# Side-chain choices for a minibinder against an Asp23/Gls24 family protein

The target was an Asp23/Gls24 family envelope stress response protein from a Candidatus Acetothermia bacterium, or possibly one domain of it.

Target sequence: MAEARVEVQLPFGRLVLRPEVLAAIVGKTVDQIEGVKLWHPKGFMGVLGGESGVELDFPEPGVISVNVKIAVMYGYPVHEVAQGVQQAVREALEGFAGVRAKEVNVYVQEVFLPELELEGGEDAAE

The site spanned the target's strands and turn from V8 to L17, the loop residue R18, a helix running through E20 to Q32, and a patch around F96. The starting minibinder had 63 residues.

Starting sequence: MSEEELRERLRRAIEELEAMGGPPAYFEFTIDDGGDGPDPERRREALRLAIEFLERLLRFLNS

Predicted starting complex, target first:
């Protein structure tokens, strides 16, 4: 597979989307959901542009499968949040790229604490 | 609404996507129109659809 690319068919031509565009769509979608953030590999892997928590697979032309790793804020219902992420990601990819999302798997990698101003001047520890 | 204007608008949209910084949103656009083969109006329609898509994507990523 020379490229993990998606071709959006147009009436006269095609629009070729690089995987990075699709990953950006996924990441932005997750950012819009309260109580969730995209999980990032830590350390060296994350710095070198190792996967940002989004893994894409292209089983057939025009078909994609997505694995999304997320972190959920403590206090949010994990099951419902994961379902919301799944639905939102599917809708965004199908709406923007015109692809068929065969699978959208959401993996909750961690739970994190909210950054609250309960202590006042101690916010630096975010 | 000339084809030249549409291609220029498309080029600007692509440049704007590439200039956003942060997580790189690399975008590669190709229209296989043969240059001057089919009906010019169909070519313009394809360009408009591509521009609409890119501009919608820009707004989404900037939201």
């Amino acid at each position: 597979m020379a490229e993990a690319r998606v071709e959006v068919q147009l009436p006269f031509g095609r629009l070729v989307l690089r995987p990075e565009v699709l990953a950006a769509i996924v990441g932005k979608t997750v950012d819009q959901i309260e109580g969730v953030k995209l999980w990032h590999p830590k350390g060296f892997m994350g710095v070198l542009g190792g996967e940002s928590g989004v893994e894409l697979d292209f089983p057939e032309p025009g078909v994609i499968s997505v694995n999304v790793k997320i972190a959920v804020m403590y206090g949010y219902p994990v099951h419902e949040v994961a379902q919301g992420v799944q639905q939102a990601v599917r809708e965004a990819l199908e709406g923007f790229a015109g692809v068929r999302a065969k699978e959208v798997n959401v993996y909750v990698q961690e739970v994190f604490l909210p950054e609250l101003e309960l202590e006042g001047g101690e916010d630096a520890a975010e | 609404m000339s084809e030249e204007e549409l291609r220029e608008r498309l080029r600007r949209a692509i440049e704007e996507l590439e200039a956003m910084g942060g997580p790189p949103a690399y975008f590669e656009f190709t229209i296989d129109d043969g240059g001057d083969g089919p009906d010019p109006e169909r070519r313009r329609e394809a360009l408009r659809l591509a521009i609409e898509f890119l501009e919608r994507l820009l707004r989404f990523l900037n939201s």

All structures and effects below are unverified predictions from a structural model, not measurements. Each mutant was made from, and compared with, the best design so far, called the reference.

## The second helix and first strand

L61F left predicted affinity about unchanged. Leucine in the binder's second helix had rested against target A24 and K28. Phenylalanine kept both, reached I25 and made a backbone hydrogen bond to K28, but other binder contacts with target E20 and R18 were lost. It was not kept.

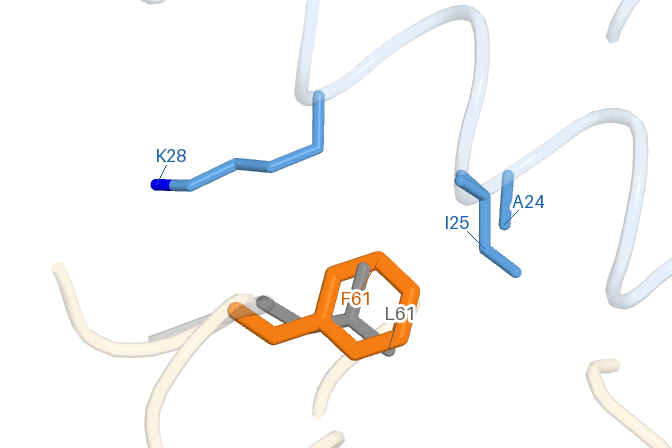
Binder L61F beside target A24, I25 and K28, with the old side chain gray, the new one orange and target residues blue. Throughout, dashed lines are the polar contacts of just the one model drawn; the text goes by what most predictions agree on, which may be fewer bonds.

D33N with R56P made little difference to the modelled interaction and was also set aside. Loop position 33 lost touch with target F12. At helix position 56, proline gave up arginine's hydrogen bond to the target G95 backbone and only grazed F96, so those contacts seemed dispensable here.

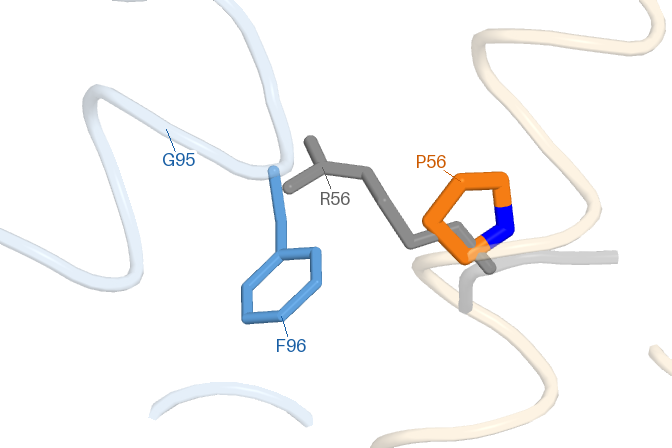
Binder R56P near target G95 and F96.

E28W together with L61S was expected to hurt. Strand residue E28 had formed salt bridges with target R5 and R18, while L61 covered target A24 and K28. The mutant could not be placed reliably, and either the lost charge or the lost hydrophobic cover could have been responsible.

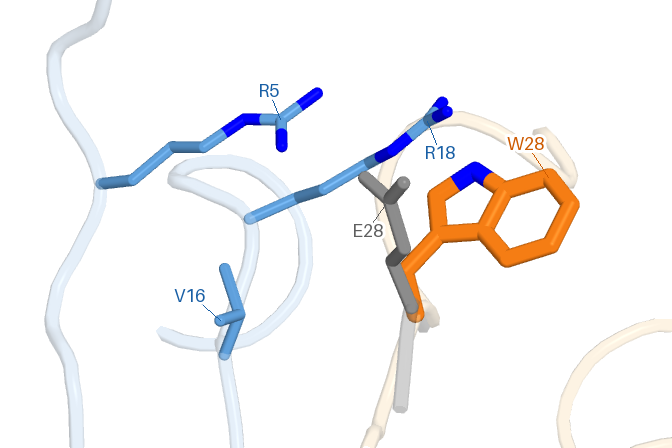
Binder E28W, laid onto the earlier design's pose, with target R5, V16 and R18.

Predicted affinity fell with F27Y plus F60E, which left the binding mode uncertain. Strand residue F27 had contacted target L15, L17 and V21, and helix residue F60 had spanned target I25, K28, T29, Q32 and F96. Both substitutions added polarity to largely nonpolar contacts, and their effects could not be separated.

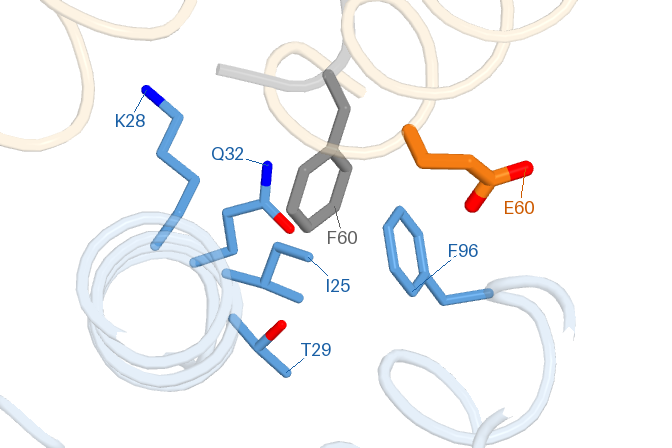
Binder F60E with target I25, K28, T29, Q32 and F96.

L57E weakened the modelled interaction. Leucine in the second helix had sat against target I25 and F96, and with glutamate no dependable arrangement emerged. Burying a carboxylate among hydrophobic side chains was probably too costly.

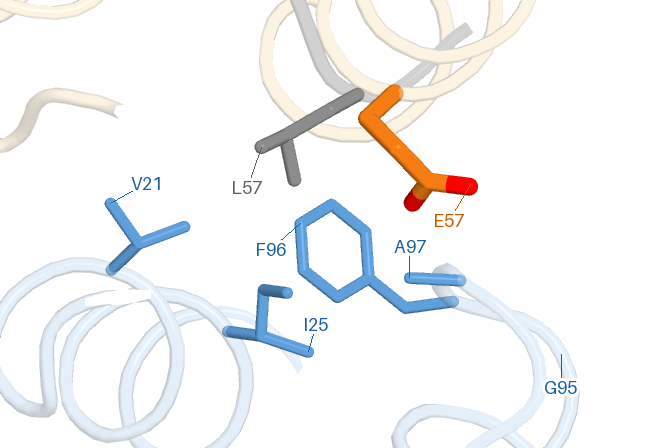
Binder L57E with target V21, I25, G95, F96 and A97.

With Y26E and R42E, predicted affinity rose, and this mutant became the reference. Strand position 26 lost its contact with target E20, while helix position 42 went from brushing target F12 to lying against it. Binder F53 gained target V8, and binder E28 lost its salt bridge to R18. Extra negative charge may have suited the target's arginine-bearing strands, but neither substitution was tested alone.

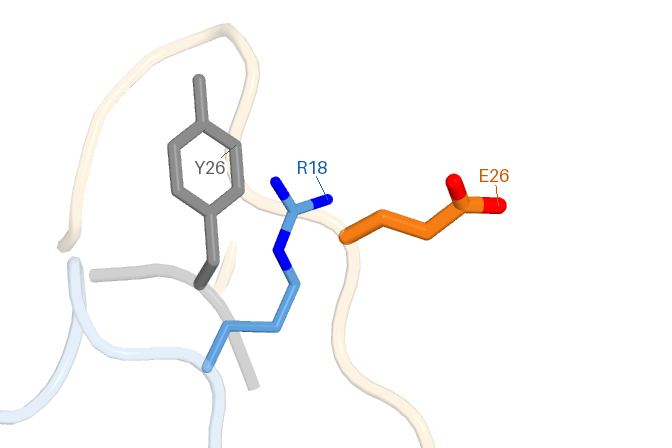
Binder Y26E near target R18, with the old binder laid onto the new pose.

S63Y, at the binder's C-terminus, was expected to hurt. The backbone hydrogen bond to target K28 survived, but serine's hydrogen bond to Q32 did not. Tyrosine's hydroxyl probably sat too far out to replace it.

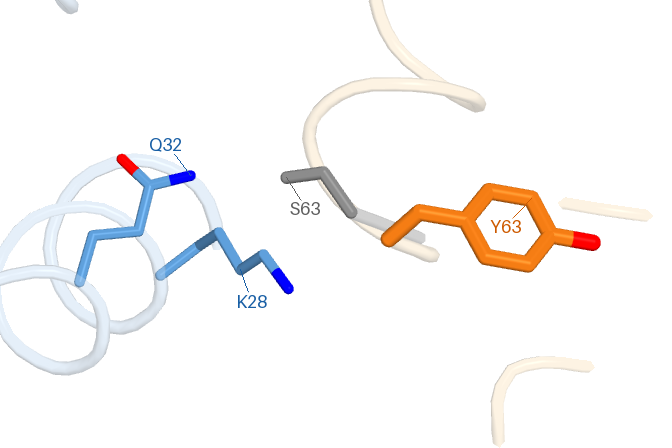
Binder S63Y with target K28 and Q32.

## Contacts along the target's helix

L57F made the modelled interaction far weaker. Leucine's fit against target I25 and F96 gave way to an unresolved binding mode. Phenylalanine is hydrophobic too, so the likely problem was the size and rigidity of its ring.

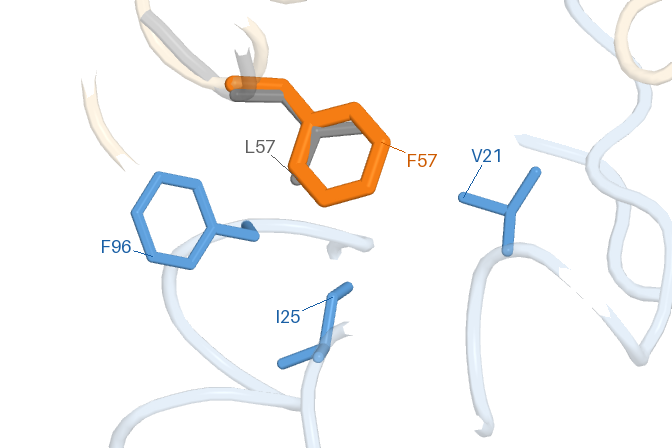
Binder L57F with target V21, I25 and F96.

Predicted affinity also fell sharply with L57Y. Again no trustworthy placement replaced leucine's contacts with target I25 and F96, consistent with a space too tight for an aromatic ring.

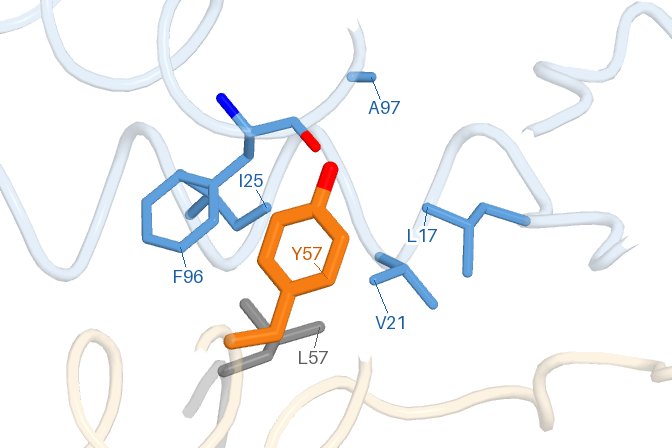
Binder L57Y with target L17, V21, I25, F96 and A97.

G21V, in the binder's first helix, was expected to help greatly and was carried forward. Glycine had hardly reached target E20, whereas valine settled against it. Binder P23 also gained a backbone hydrogen bond to target R18, although binder F60 lost T29. Valine may have both filled a gap and restricted a flexible stretch of backbone.

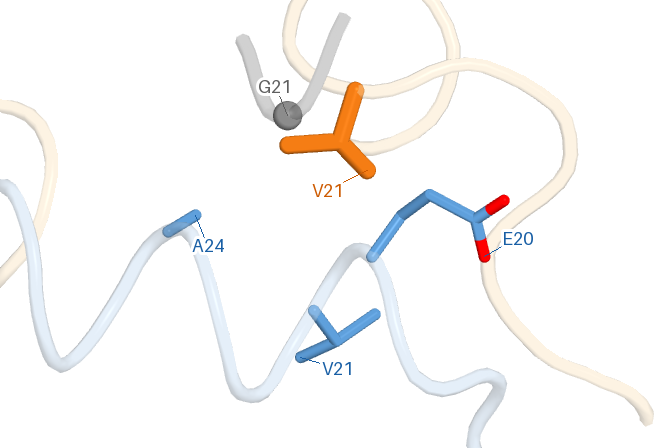
Binder G21V with target E20, V21 and A24.

The modelled interaction got stronger with L57I, which joined the reference. Isoleucine retained target I25 and F96 and added target V21. Around it, binder F53 reached target A97, F60 regained T29, and L61 reached I25. Moving the branch point without adding bulk or charge apparently seated the whole helix better.

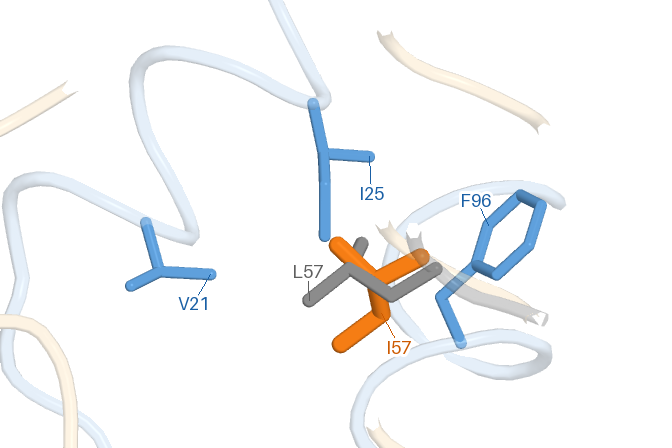
Binder L57I with target V21, I25 and F96.

F60V lowered predicted affinity steeply. Phenylalanine had covered target I25, K28, T29, Q32 and F96, but valine reached only I25. Binder F53 and L61 also lost contacts, suggesting that the ring supported its neighbours.

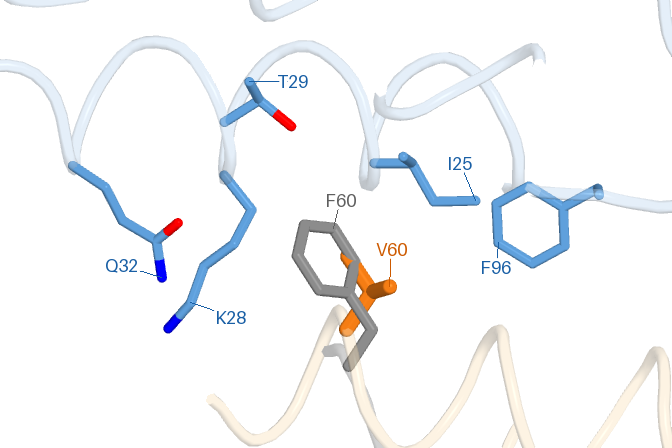
Binder F60V with target I25, K28, T29, Q32 and F96.

F60M was expected to hurt as well, though less severely. Methionine held target I25 and F96 but missed K28, T29 and Q32, and binder F53 and L61 again lost contacts. A long, flexible chain seemed only a partial substitute for a broad ring.

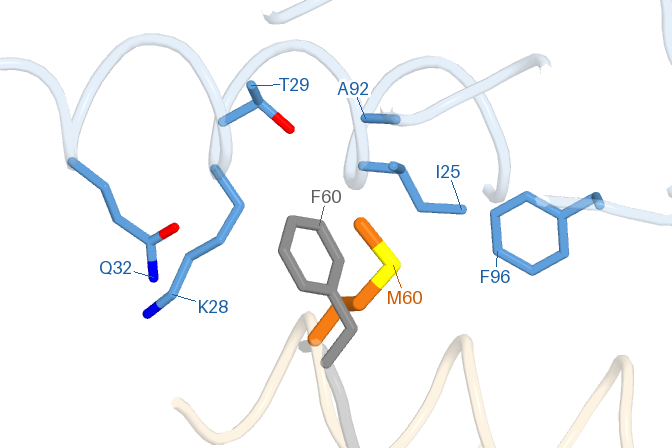
Binder F60M with target I25, K28, T29, Q32, A92 and F96.

## The strand pairing and its surroundings

Combining E28W with L61F left the modelled interaction much weaker. By this stage, binder E28 made both a backbone hydrogen bond and a salt bridge with target R14. Tryptophan lost these and leaned on V16, while binder backbone bonds to target V16 and R18 disappeared. F61 kept leucine's contacts and added a backbone bond to target K28. Since L61F alone had been neutral in an earlier design, tryptophan was the likelier cause.

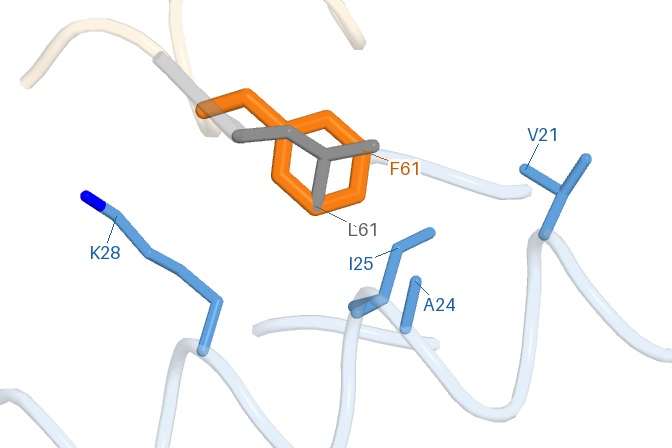
Binder L61F with target V21, A24, I25 and K28.

T30W brought a large fall in predicted affinity. This loop threonine had nestled against target F12 and hydrogen-bonded to the backbones of F12 and G13. Tryptophan merely skimmed that turn, and binder F27 and A46 lost contacts too. The indole was probably too bulky to let the backbones approach.

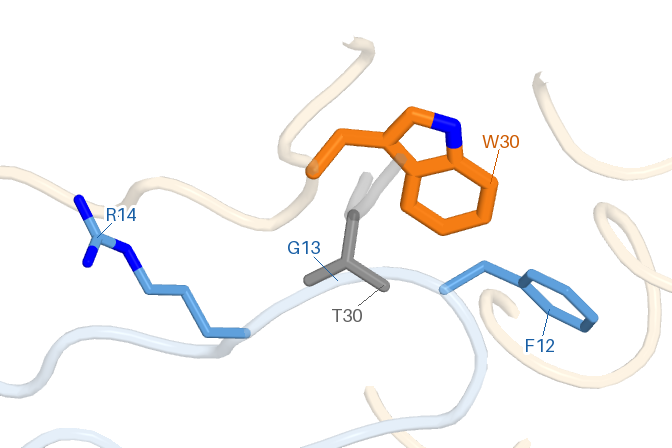
Binder T30W with target F12, G13 and R14, the old binder laid onto the new pose.

P24A, in the loop before the binder's strand, was expected to help and entered the reference. Alanine kept proline's backbone hydrogen bond to target R18, and the only other change was that binder T30 lost some packing against F12. These contacts did not explain the gain, though removing proline's ring may have relaxed the loop.

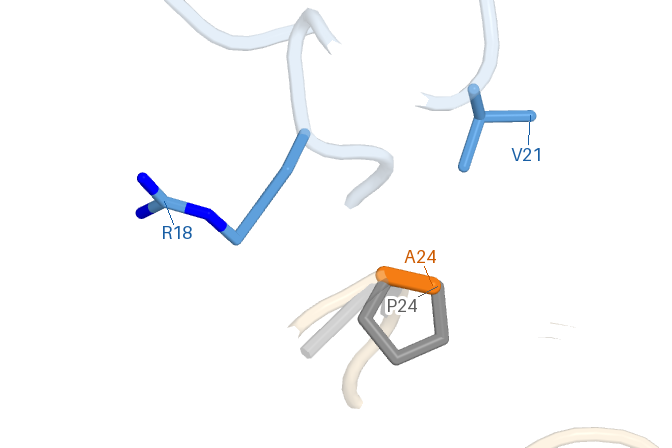
Binder P24A with target R18 and V21.

Predicted affinity held about level with T30V plus F53T, and the reference stayed. Binder V30 kept the backbone bond to target F12 and lay against F12 and G13, but lost threonine's hydrogen bond to G13 and its contact with R14. In the second helix, T53 retained target L15 but not V8 or A97. Both were tolerated together, although opposing effects could have cancelled.

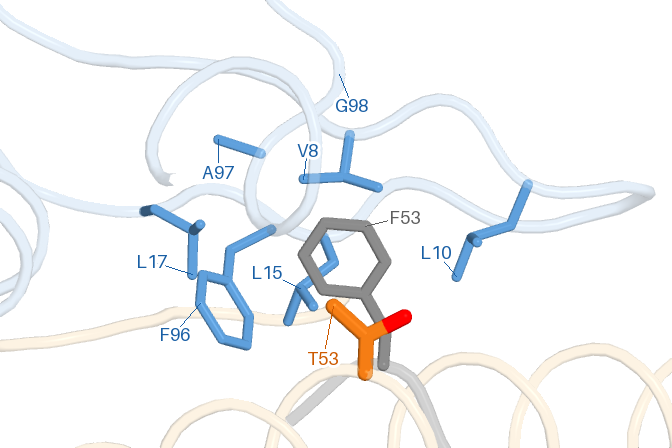
Binder F53T with target V8, L10, L15, L17, F96, A97 and G98.

L61D was expected to hurt badly. Aspartate made a salt bridge and a backbone hydrogen bond with target K28, but surrendered leucine's packing against target A24, I25 and K28. An exposed ion pair evidently did not repay the lost hydrophobic contact.

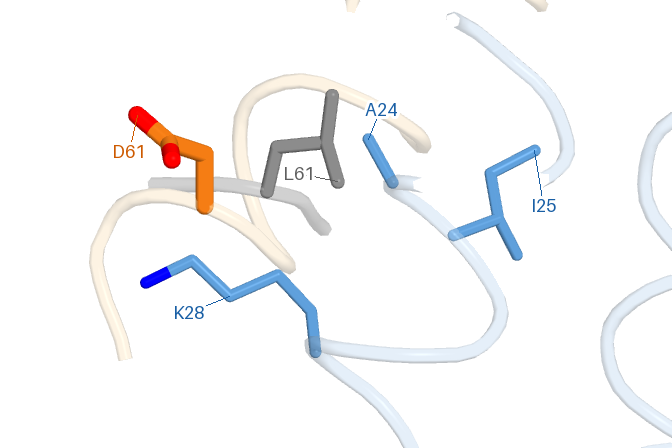
Binder L61D with target A24, I25 and K28.

## The complete interface

The best design carried G21V, P24A, Y26E, R42E and L57I. Its predicted affinity was far above that of the start, and its interface was modelled with confidence.

Final sequence: MSEEELRERLRRAIEELEAMVGPAAEFEFTIDDGGDGPDPEERREALRLAIEFLERILRFLNS

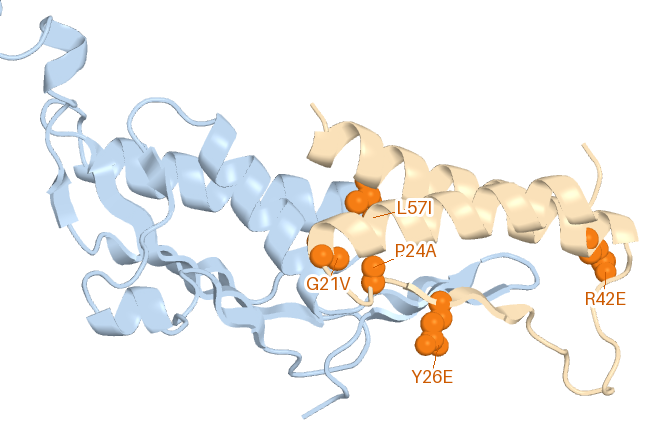
The final complex, with the target pale blue, the binder pale orange and side chains that differ from the start shown as orange spheres.

The predictions favored a binder that laid a hydrophobic helix face against target V21, A24, I25 and F96. Binder position 57 needed a medium aliphatic side chain, with isoleucine ahead of leucine. Position 60 did best with phenylalanine, and position 61 accepted leucine or phenylalanine. At the edges, the models preferred serine at 63 for target Q32 and valine over glycine at 21 for target E20.

The other anchor was backbone pairing of binder positions 24, 26, 28 and 30 with target R18, V16, R14 and F12, respectively. Here the predictions favored alanine over proline at 24, glutamate at 28 beside target R14, and a compact threonine or perhaps valine at 30. Glutamates at binder 26 and 42 were supported only as a pair.

The changes to avoid, by these predictions, were glutamate or aromatic rings at binder 57, smaller or more flexible side chains at 60, aspartate at 61, tyrosine at 63, and tryptophan at 30 and probably 28.